Client: What are the two sequences?

Consultant: The target is a DUF4406 domain-containing protein from Alicyclobacillus: MKIYLSGPMTGLPNFNRDTFNEVATVLRSVGYEVFNPAEVQLDNGTWEQYMREDIKGMMDCDRVLLLPGWQKSAGANVENRLARDVGMPRRSLVEWLAFSEEGHRVLAESRPVSIRLLEQLLGTADTERGNRERSQSLSVGGYAGGGAGDGSSDSISG

The starting design is a 65-residue minibinder: MSFEEEKKEAKSNPELKKIFKEQMDEAKELYKKAKSDPEKYSEDAVEMIKDQLAAYKLVWKILTS

This is the structural model for those sequences.
């Protein structure tokens, strides 16, 4: 089974890249194939070019996992709407943890990925003054593909 | 197999509900921490944690329905 990760990228680059990569690592560790938009690298890519690469990758996947903050991401909303219209199942990270067998193994960890991501949000806010990564969040990782909608500020899943 | 079957199995699993409740309570504590110091934590970070807590609460409602 191959999972597409959908979520915001350009609003919060220091924890958005970490978010995508952390979730991809967890999903791969329990046996999924993953298309991770944070791994797409285009030389001077535009938002539209990243969206095209991400949509190509998404069409090769079986399901969409909605990362925190996807509701405020223009790119993730395009992907969410497309997935619905083509009959691709979608669920949030918290839904996946609660309802999938693989998610139950992750949920049983002392620090499951969902809690680690919340702690990263607090740690990022705590260190933002001493770390310019948040102010540069709009520039990191070529503003990475899926969910590369500008103006997305928060990684909140719903 | 189906999403509805997965929900049904999860709702009948008391150990899963216990573990999920503990994680939801952890998220509540992180939200309280985020709100406790508005000078330290940005409004964006607080809002993101609030929306994640809402996701936990929505799933909890399904698990306990």
């Amino acid at each position: 089974m191959k999972i597409y990760l959908s979520g915001p990228m350009t609003g919060l680059p220091n924890f958005n890249r970490d978010t995508f990569n952390e979730v991809a690592t967890v999903l791969r560790s329990v046996g999924y194939e993953v298309f991770n938009p944070a791994e797409v690298q285009l030389d001077n890519g535009t938002w539209e070019q990243y969206m095209r690469e991400d949509i190509k990758g998404m069409m090769d996947c079986d399901r969409v996992l909605l990362l925190p903050g996807w509701q405020k991401s223009a790119g993730a909303n395009v992907e969410n709407r497309l997935a619905r219209d083509v009959g691709m199942p979608r669920r949030s990270l918290v839904e996946w943890l609660a309802f999938s067998e693989e998610g139950h193994r992750v949920l049983a960890e002392s620090r499951p990925v969902s809690i680690r991501l919340l702690e990263q949000l607090l740690g990022t806010a705590d260190t933002e003054r001493g770390n310019r990564e948040r102010s540069q969040s709009l520039s990191v990782g070529g503003y990475a593909g899926g969910g590369a909608g500008d103006g997305s500020s928060d990684s909140i899943s719903g | 197999m189906s999403f509805e079957e997965e929900k049904k199995e999860a709702k009948s699993n008391p150990e899963l509900k216990k573990i999920f409740k503990e994680q939801m309570d952890e998220a509540k504590e992180l939200y309280k921490k985020a709100k406790s110091d508005p000078e330290k934590y940005s409004e964006d970070a607080v809002e993101m944690i609030k929306d994640q807590l809402a996701a936990y609460k929505l799933v909890w409602k399904i698990l306990t329905s």

Client: Where do they meet?

Consultant: The binder's three helices cover a largely hydrophobic, helical surface of the target, including V94, F99, L107, I115, L118, L121 and L122, with charged K72 and R91 nearby. None of these binders has been made or tested, so structures and binding effects alike are predictions. Mutations are always in the binder, and each candidate is compared with the reference, the best design so far.

Client: What happens with L16V, I19E and Q52R?

Consultant: L16 touches target H104, I19 meets target L107 and A108, and Q52 lies against target P68 and L118. Predicted binding is greatly reduced. The binder shifts: V16 meets F99, E19 has no steady partner, and R52 hydrogen-bonds to the target backbone at L107, A108 and S110. New hydrogen bonds apparently cannot compensate for the original fit.

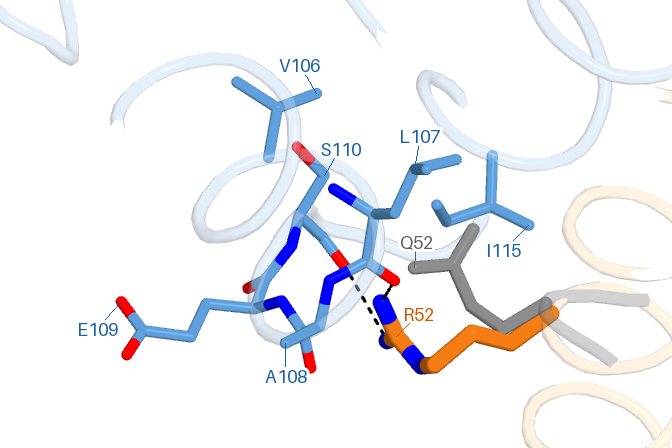
Q52R near target L107, A108 and S110, with the old binder overlaid on the new pose; old side chains are gray, new ones orange and target residues blue. Dashes in these pictures mark polar contacts in a single prediction; the discussion ignores those that don't recur across predictions.

Client: And L16N, E26D and L30A?

Consultant: L16 contacts target H104, E26 sits on target I115 near the like-charged E119, and L30 spans target L118, E119 and L122. This candidate is far less likely to bind, by the model. It finds no reliable placement, perhaps because alanine leaves the target's leucines uncovered.

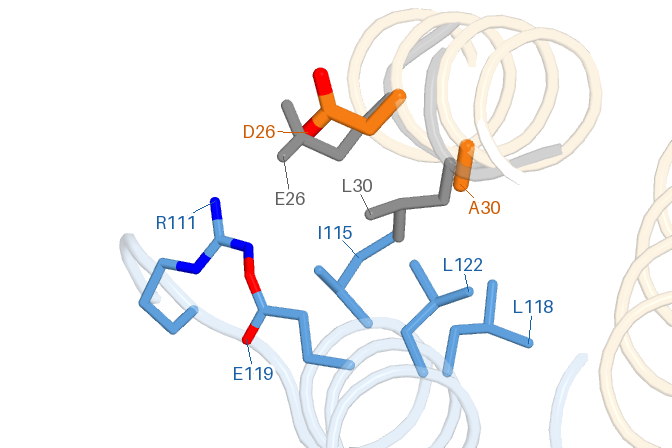
L30A and E26D on the reference pose, near target I115, L118, E119 and L122.

Client: What about E6S, A10E and L58I?

Consultant: E6 forms a salt bridge with target R91 and, like A10, touches target F99; L58 has no steady partner. The modelled interaction gets much weaker, with no dependable pose. Serine cannot keep the charge pair, and glutamate may suit the aromatic ring poorly.

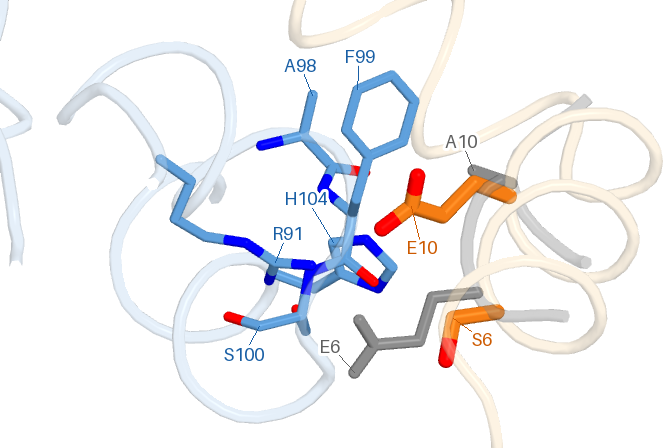
E6S and A10E on the reference pose, near target R91 and F99.

Client: How do F20N, Y41V and Y56W fare?

Consultant: F20 covers target V94, A98 and L107, and Y41 meets target L122 and A125. Y56 touches target V94 and hydrogen-bonds to S114. The set is predicted to be very damaging, and the binder's position becomes uncertain. Plausibly, asparagine gives up hydrophobic cover while tryptophan lacks tyrosine's hydroxyl.

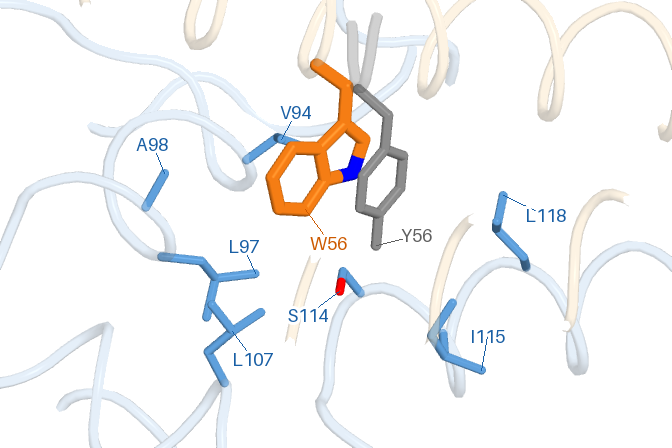
Y56W on the reference pose, near target V94, S114 and L118.

Client: Suppose L16V comes with K33E and Y41Q?

Consultant: L16 rests on target H104, while K33 and Y41 both reach target L122. Predicted binding is sharply reduced, and no clear pose emerges. Disturbing the cover over L122 could be responsible, though no mutation is isolated.

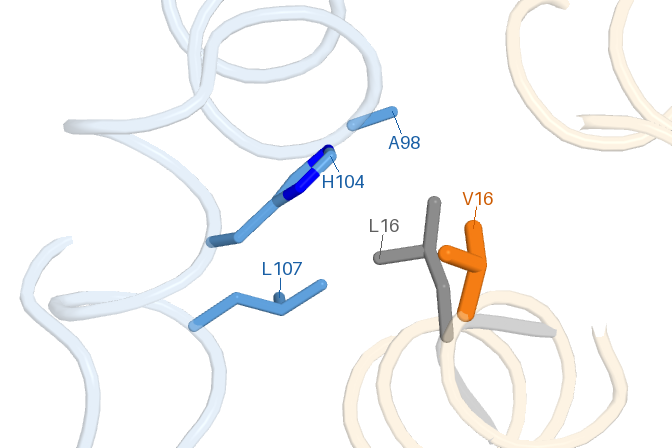
L16V on the reference pose, near target A98, H104 and L107.

Client: What do E47P, D51T and I62M do?

Consultant: E47 makes a salt bridge with target K72, D51 grazes that lysine, and I62 touches target F99. The modelled interaction weakens greatly, leaving no trustworthy placement. Both acids near K72 disappear, and proline may distort the binder's third helix.

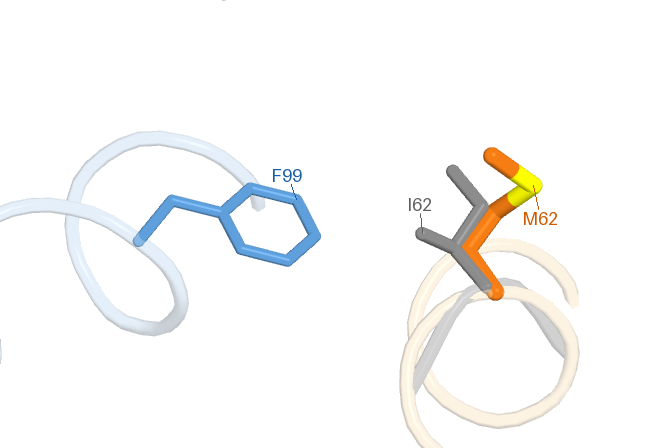
I62M on the reference pose, beside target F99.

Client: What about K7E, I19L and I49T?

Consultant: K7 touches target F99, I19 meets target L107 and A108, and I49 contacts target L118, L121 and L122. This candidate is more likely to bind, by the model, and becomes the reference, carrying all three mutations forward.

E7 and L19 keep the old partners, while T49 retains only L122. Binder F3 gains target R63, A34 gains L122, and M48 trades L12 for P68; Y41 loses A125. The smaller threonine may let the helices settle differently, but the contacts do not single out a cause.

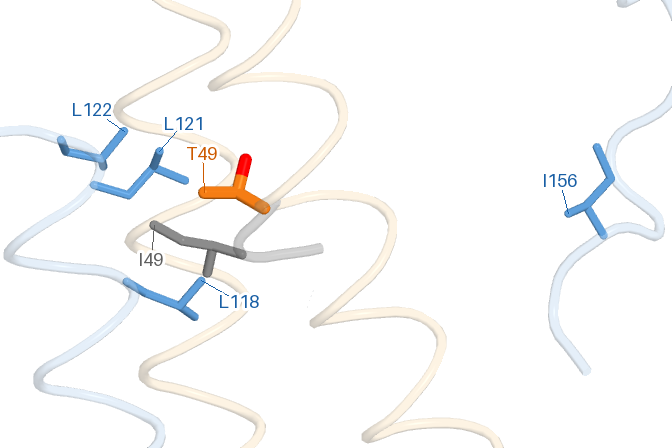
I49T beside target L118, L121 and L122.

Client: And A45G, M48I and Q52E?

Consultant: A45 touches target L121, M48 meets target P68, G69 and L121, and Q52 contacts target P68 and L118. Predicted binding falls steeply, without a settled pose. Glycine may loosen the helix, and glutamate would put a charge against nonpolar residues.

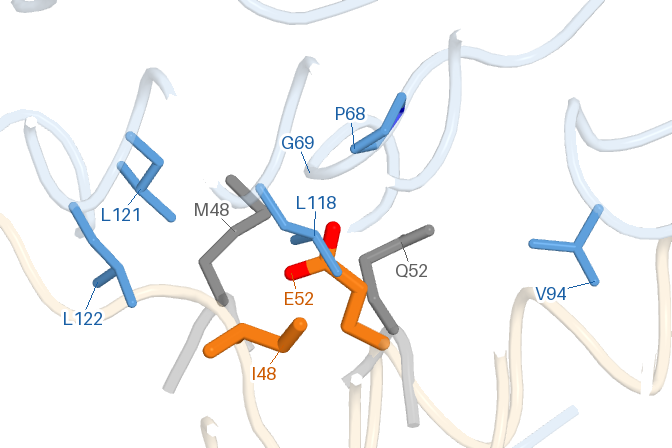
Q52E and M48I on the reference pose, near target P68, G69, L118 and L121.

Client: How about Q23A, E26W and L63I?

Consultant: Q23 lies against target L107 and P112, E26 against target I115, and L63 against target F99. The combination is predicted to be highly damaging. The model cannot place it confidently; alanine may leave a gap while tryptophan crowds the neighboring helical turn.

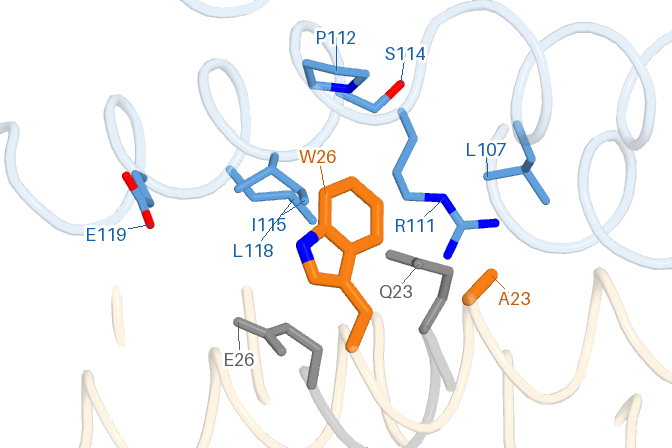
E26W and Q23A near target L107, P112, I115 and E119.

Client: What follows from M1I, F3H and E47I?

Consultant: M1 brushes target R63, F3 rests on target R63, P89 and R91, and E47 pairs with target K72. Predicted binding is reduced. H3 hydrogen-bonds to R91, but neither isoleucine has a steady partner. That bond probably does not repay the lost phenylalanine packing and salt bridge.

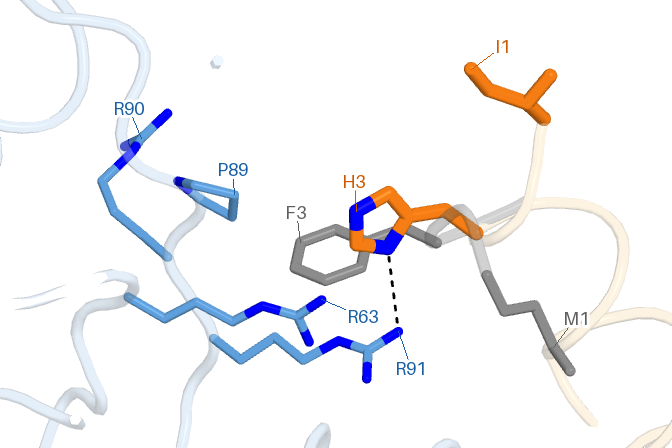
F3H and M1I near target R63, P89, R90 and R91.

Client: And E47I alongside L30W and V59Y?

Consultant: Besides E47's bridge to target K72, this involves L30 on target L118, E119 and L122, and V59 on target V94, E95 and F99. The modelled interaction gets far weaker, with no convincing pose. Since the previous E47I candidate keeps a pose, crowding by the large aromatic rings is a reasonable suspect.

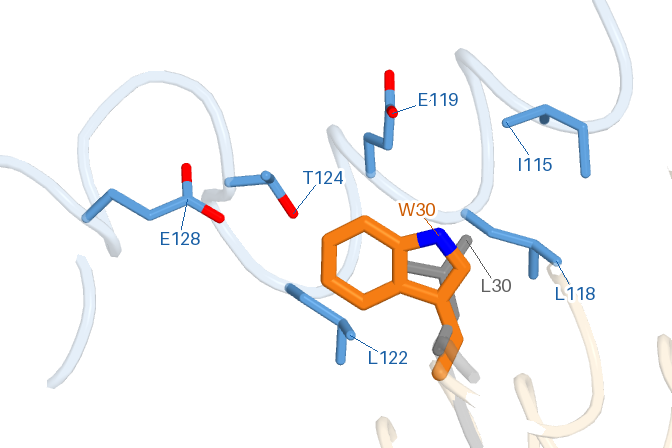
L30W on the reference pose, near target L118, E119 and L122.

Client: What about E6F, S42E and Y56F?

Consultant: E6 pairs with target R91, S42 has no steady contact, and Y56 hydrogen-bonds to target S114 beside V94. By the model, binding is much less likely, and the placement is unresolved. The phenylalanines can make neither the salt bridge nor the hydrogen bond, which may explain it.

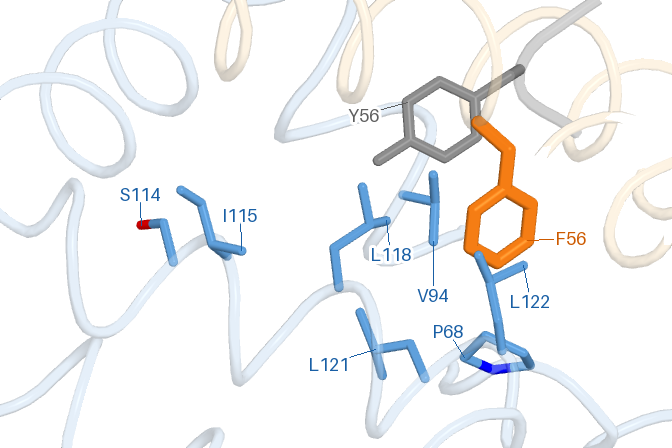
Y56F near target V94, S114 and L118.

Client: How do E7I, L30I and S42I compare?

Consultant: E7 touches target F99, L30 covers target L118, E119 and L122, and S42 has no regular partner. Predicted binding is heavily reduced, with no firm pose. Isoleucine branches closer to the backbone than leucine, so position 30 may depend on shape as well as hydrophobicity.

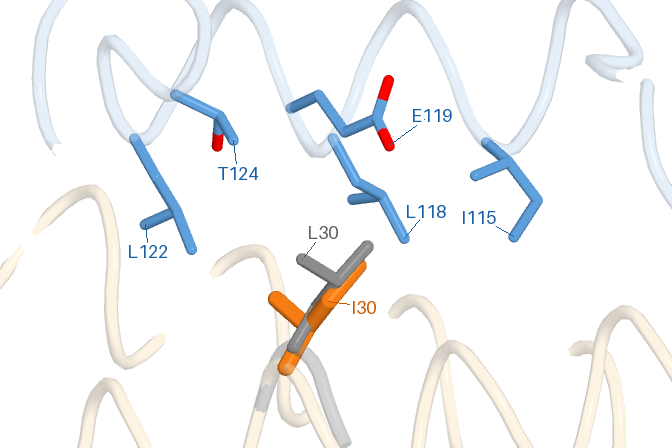
L30I on the reference pose, near target L118, E119 and L122.

Client: And A10F, Y41F and V59I?

Consultant: A10 and V59 both meet target F99, with V59 also on V94 and E95; Y41 touches target L122. These are predicted to be severely damaging together. No reliable arrangement appears, possibly because there is little spare room around F99.

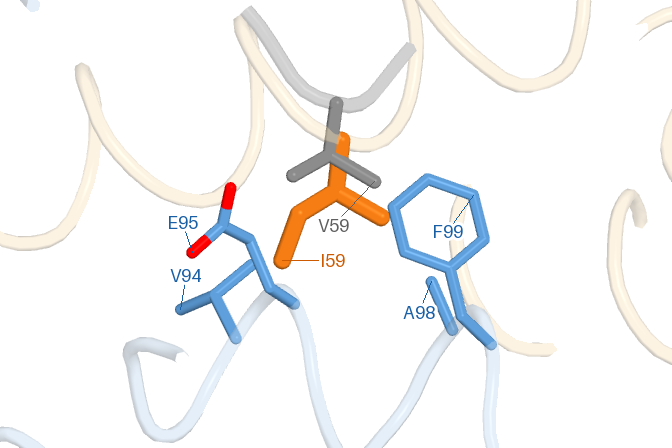
V59I on the reference pose, near target V94, E95 and F99.

Client: What happens with E6I, L30F and L58V?

Consultant: E6 contacts target R91 and F99, L30 sits on target L118, E119 and L122, and L58 makes no steady contact. The modelled interaction becomes much weaker, and the pose is uncertain. Again the R91 bridge is forfeited, and a rigid ring may fit poorly where leucine sits.

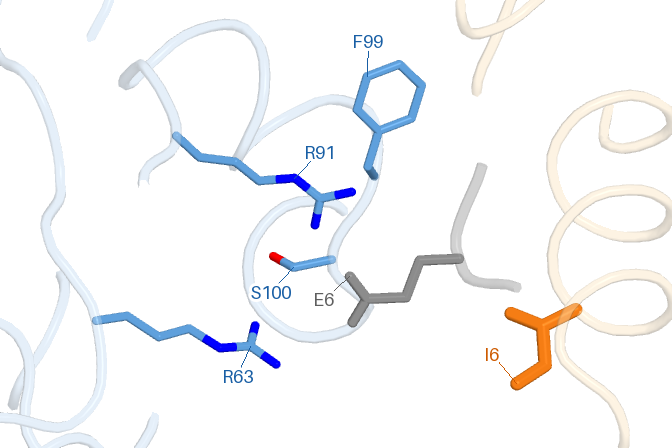
E6I on the reference pose, near target R91 and F99.

Client: What about A10F, E47Y and T49F?

Consultant: A10 touches target F99, E47 pairs with target K72, and T49 meets target L122. This candidate is far less likely to bind, by the model, and lacks a credible pose. Rings may overfill positions 10 and 49, while tyrosine removes the charge facing K72.

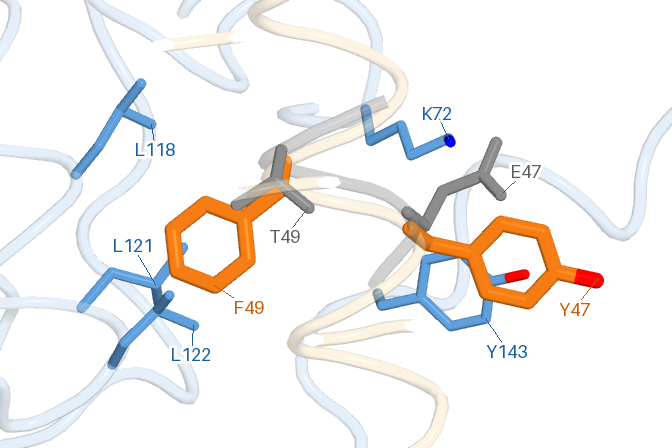
T49F and E47Y on the reference pose, near target K72, L121 and L122.

Client: How do A10I, Q23I and D44Y turn out?

Consultant: A10 lies against target F99 and Q23 against target L107 and P112; D44 has no steady partner. Predicted binding is greatly reduced, with the binder's position unclear. Like the other replacements at position 10, isoleucine may simply be too large.

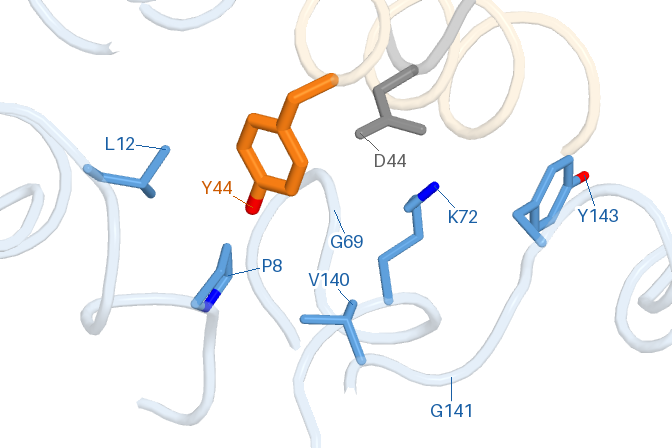
D44Y near target L12, G69 and K72.

Client: And E7F, Q23E and Q52L?

Consultant: E7 contacts target F99, Q23 target L107 and P112, and Q52 target P68 and L118. The set is predicted to be strongly damaging, and no dependable pose results. The glutamines may offer a neutral, polar fit that neither charged nor greasy replacements reproduce.

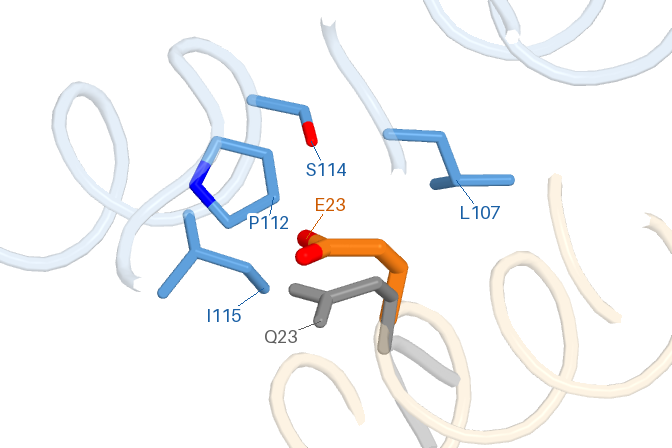
Q23E on the reference pose, near target L107, P112 and S114.

Client: What about L16V, M48I and A55E?

Consultant: L16 touches target H104, M48 meets target P68, G69 and L121, and A55 rests on target V94. Predicted binding is improved, and this candidate becomes the reference with all three mutations.

V16 and I48 keep the old partners. E55 still touches V94 and now hydrogen-bonds to target W70, Q71 and S92. Binder D44 gains target L12 and D51 gains Q71, while F20 loses L107 and T49 loses L122. Glutamate's reach into polar groups is a likely benefit, though it is not isolated. L16V and M48I also occur in much poorer candidates, so their companion mutations may account for those losses.

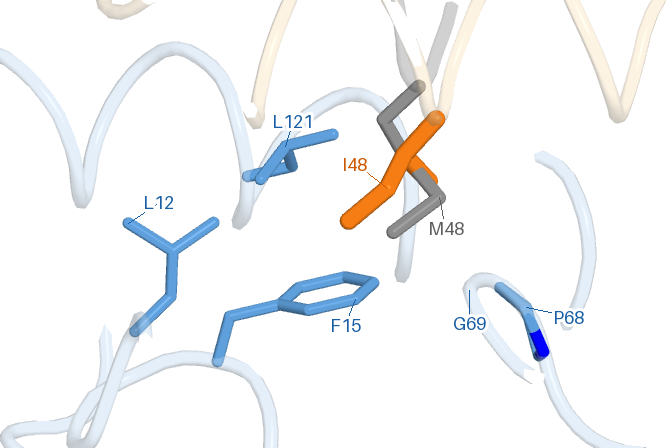
M48I near target P68, G69 and L121.

Client: Which design is best overall?

Consultant: This reference, with K7E, L16V, I19L, M48I, I49T and A55E. Its modelled interface is confident, and it is predicted to be far more likely to bind than the starting design.

Its sequence is: MSFEEEEKEAKSNPEVKKLFKEQMDEAKELYKKAKSDPEKYSEDAVEITKDQLAEYKLVWKILTS

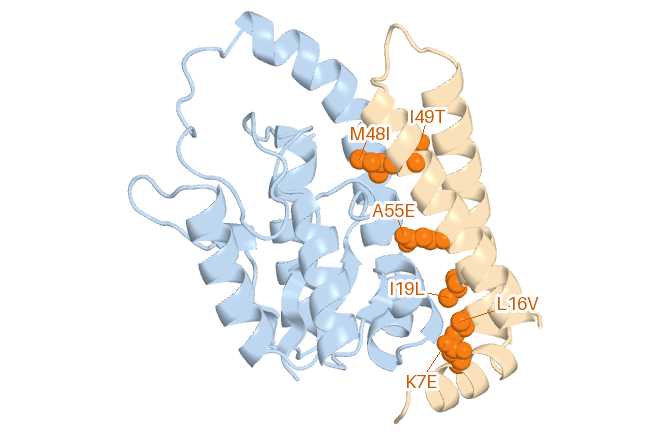
The final complex, with the target pale blue, the binder pale orange and side chains that differ from the start as orange spheres.

Client: So what does this target want from a binder?

Consultant: The predictions favor closely fitted hydrophobic contacts supported by specific polar ones, although grouped mutations make each preference an inference. Binder L30 and Y41 cover target L122, I48 meets P68 and L121, and L19 meets L107. F20 and V59 cover target V94, small A10 sits against F99, and F3 rests beside R91.

Among polar groups, they favor binder glutamates at 6 for target R91, at 47 for K72, and at 55 for W70, Q71 and S92. They also favor Y56, whose hydroxyl can reach target S114, and neutral glutamines at 23 and 52.

The changes to avoid, by the model, are added bulk at binder positions 10, 49 and 59, reshaping L30, charge at 19, 23 or 52, proline or glycine in the third helix, and trading the salt bridges for hydrophobic side chains.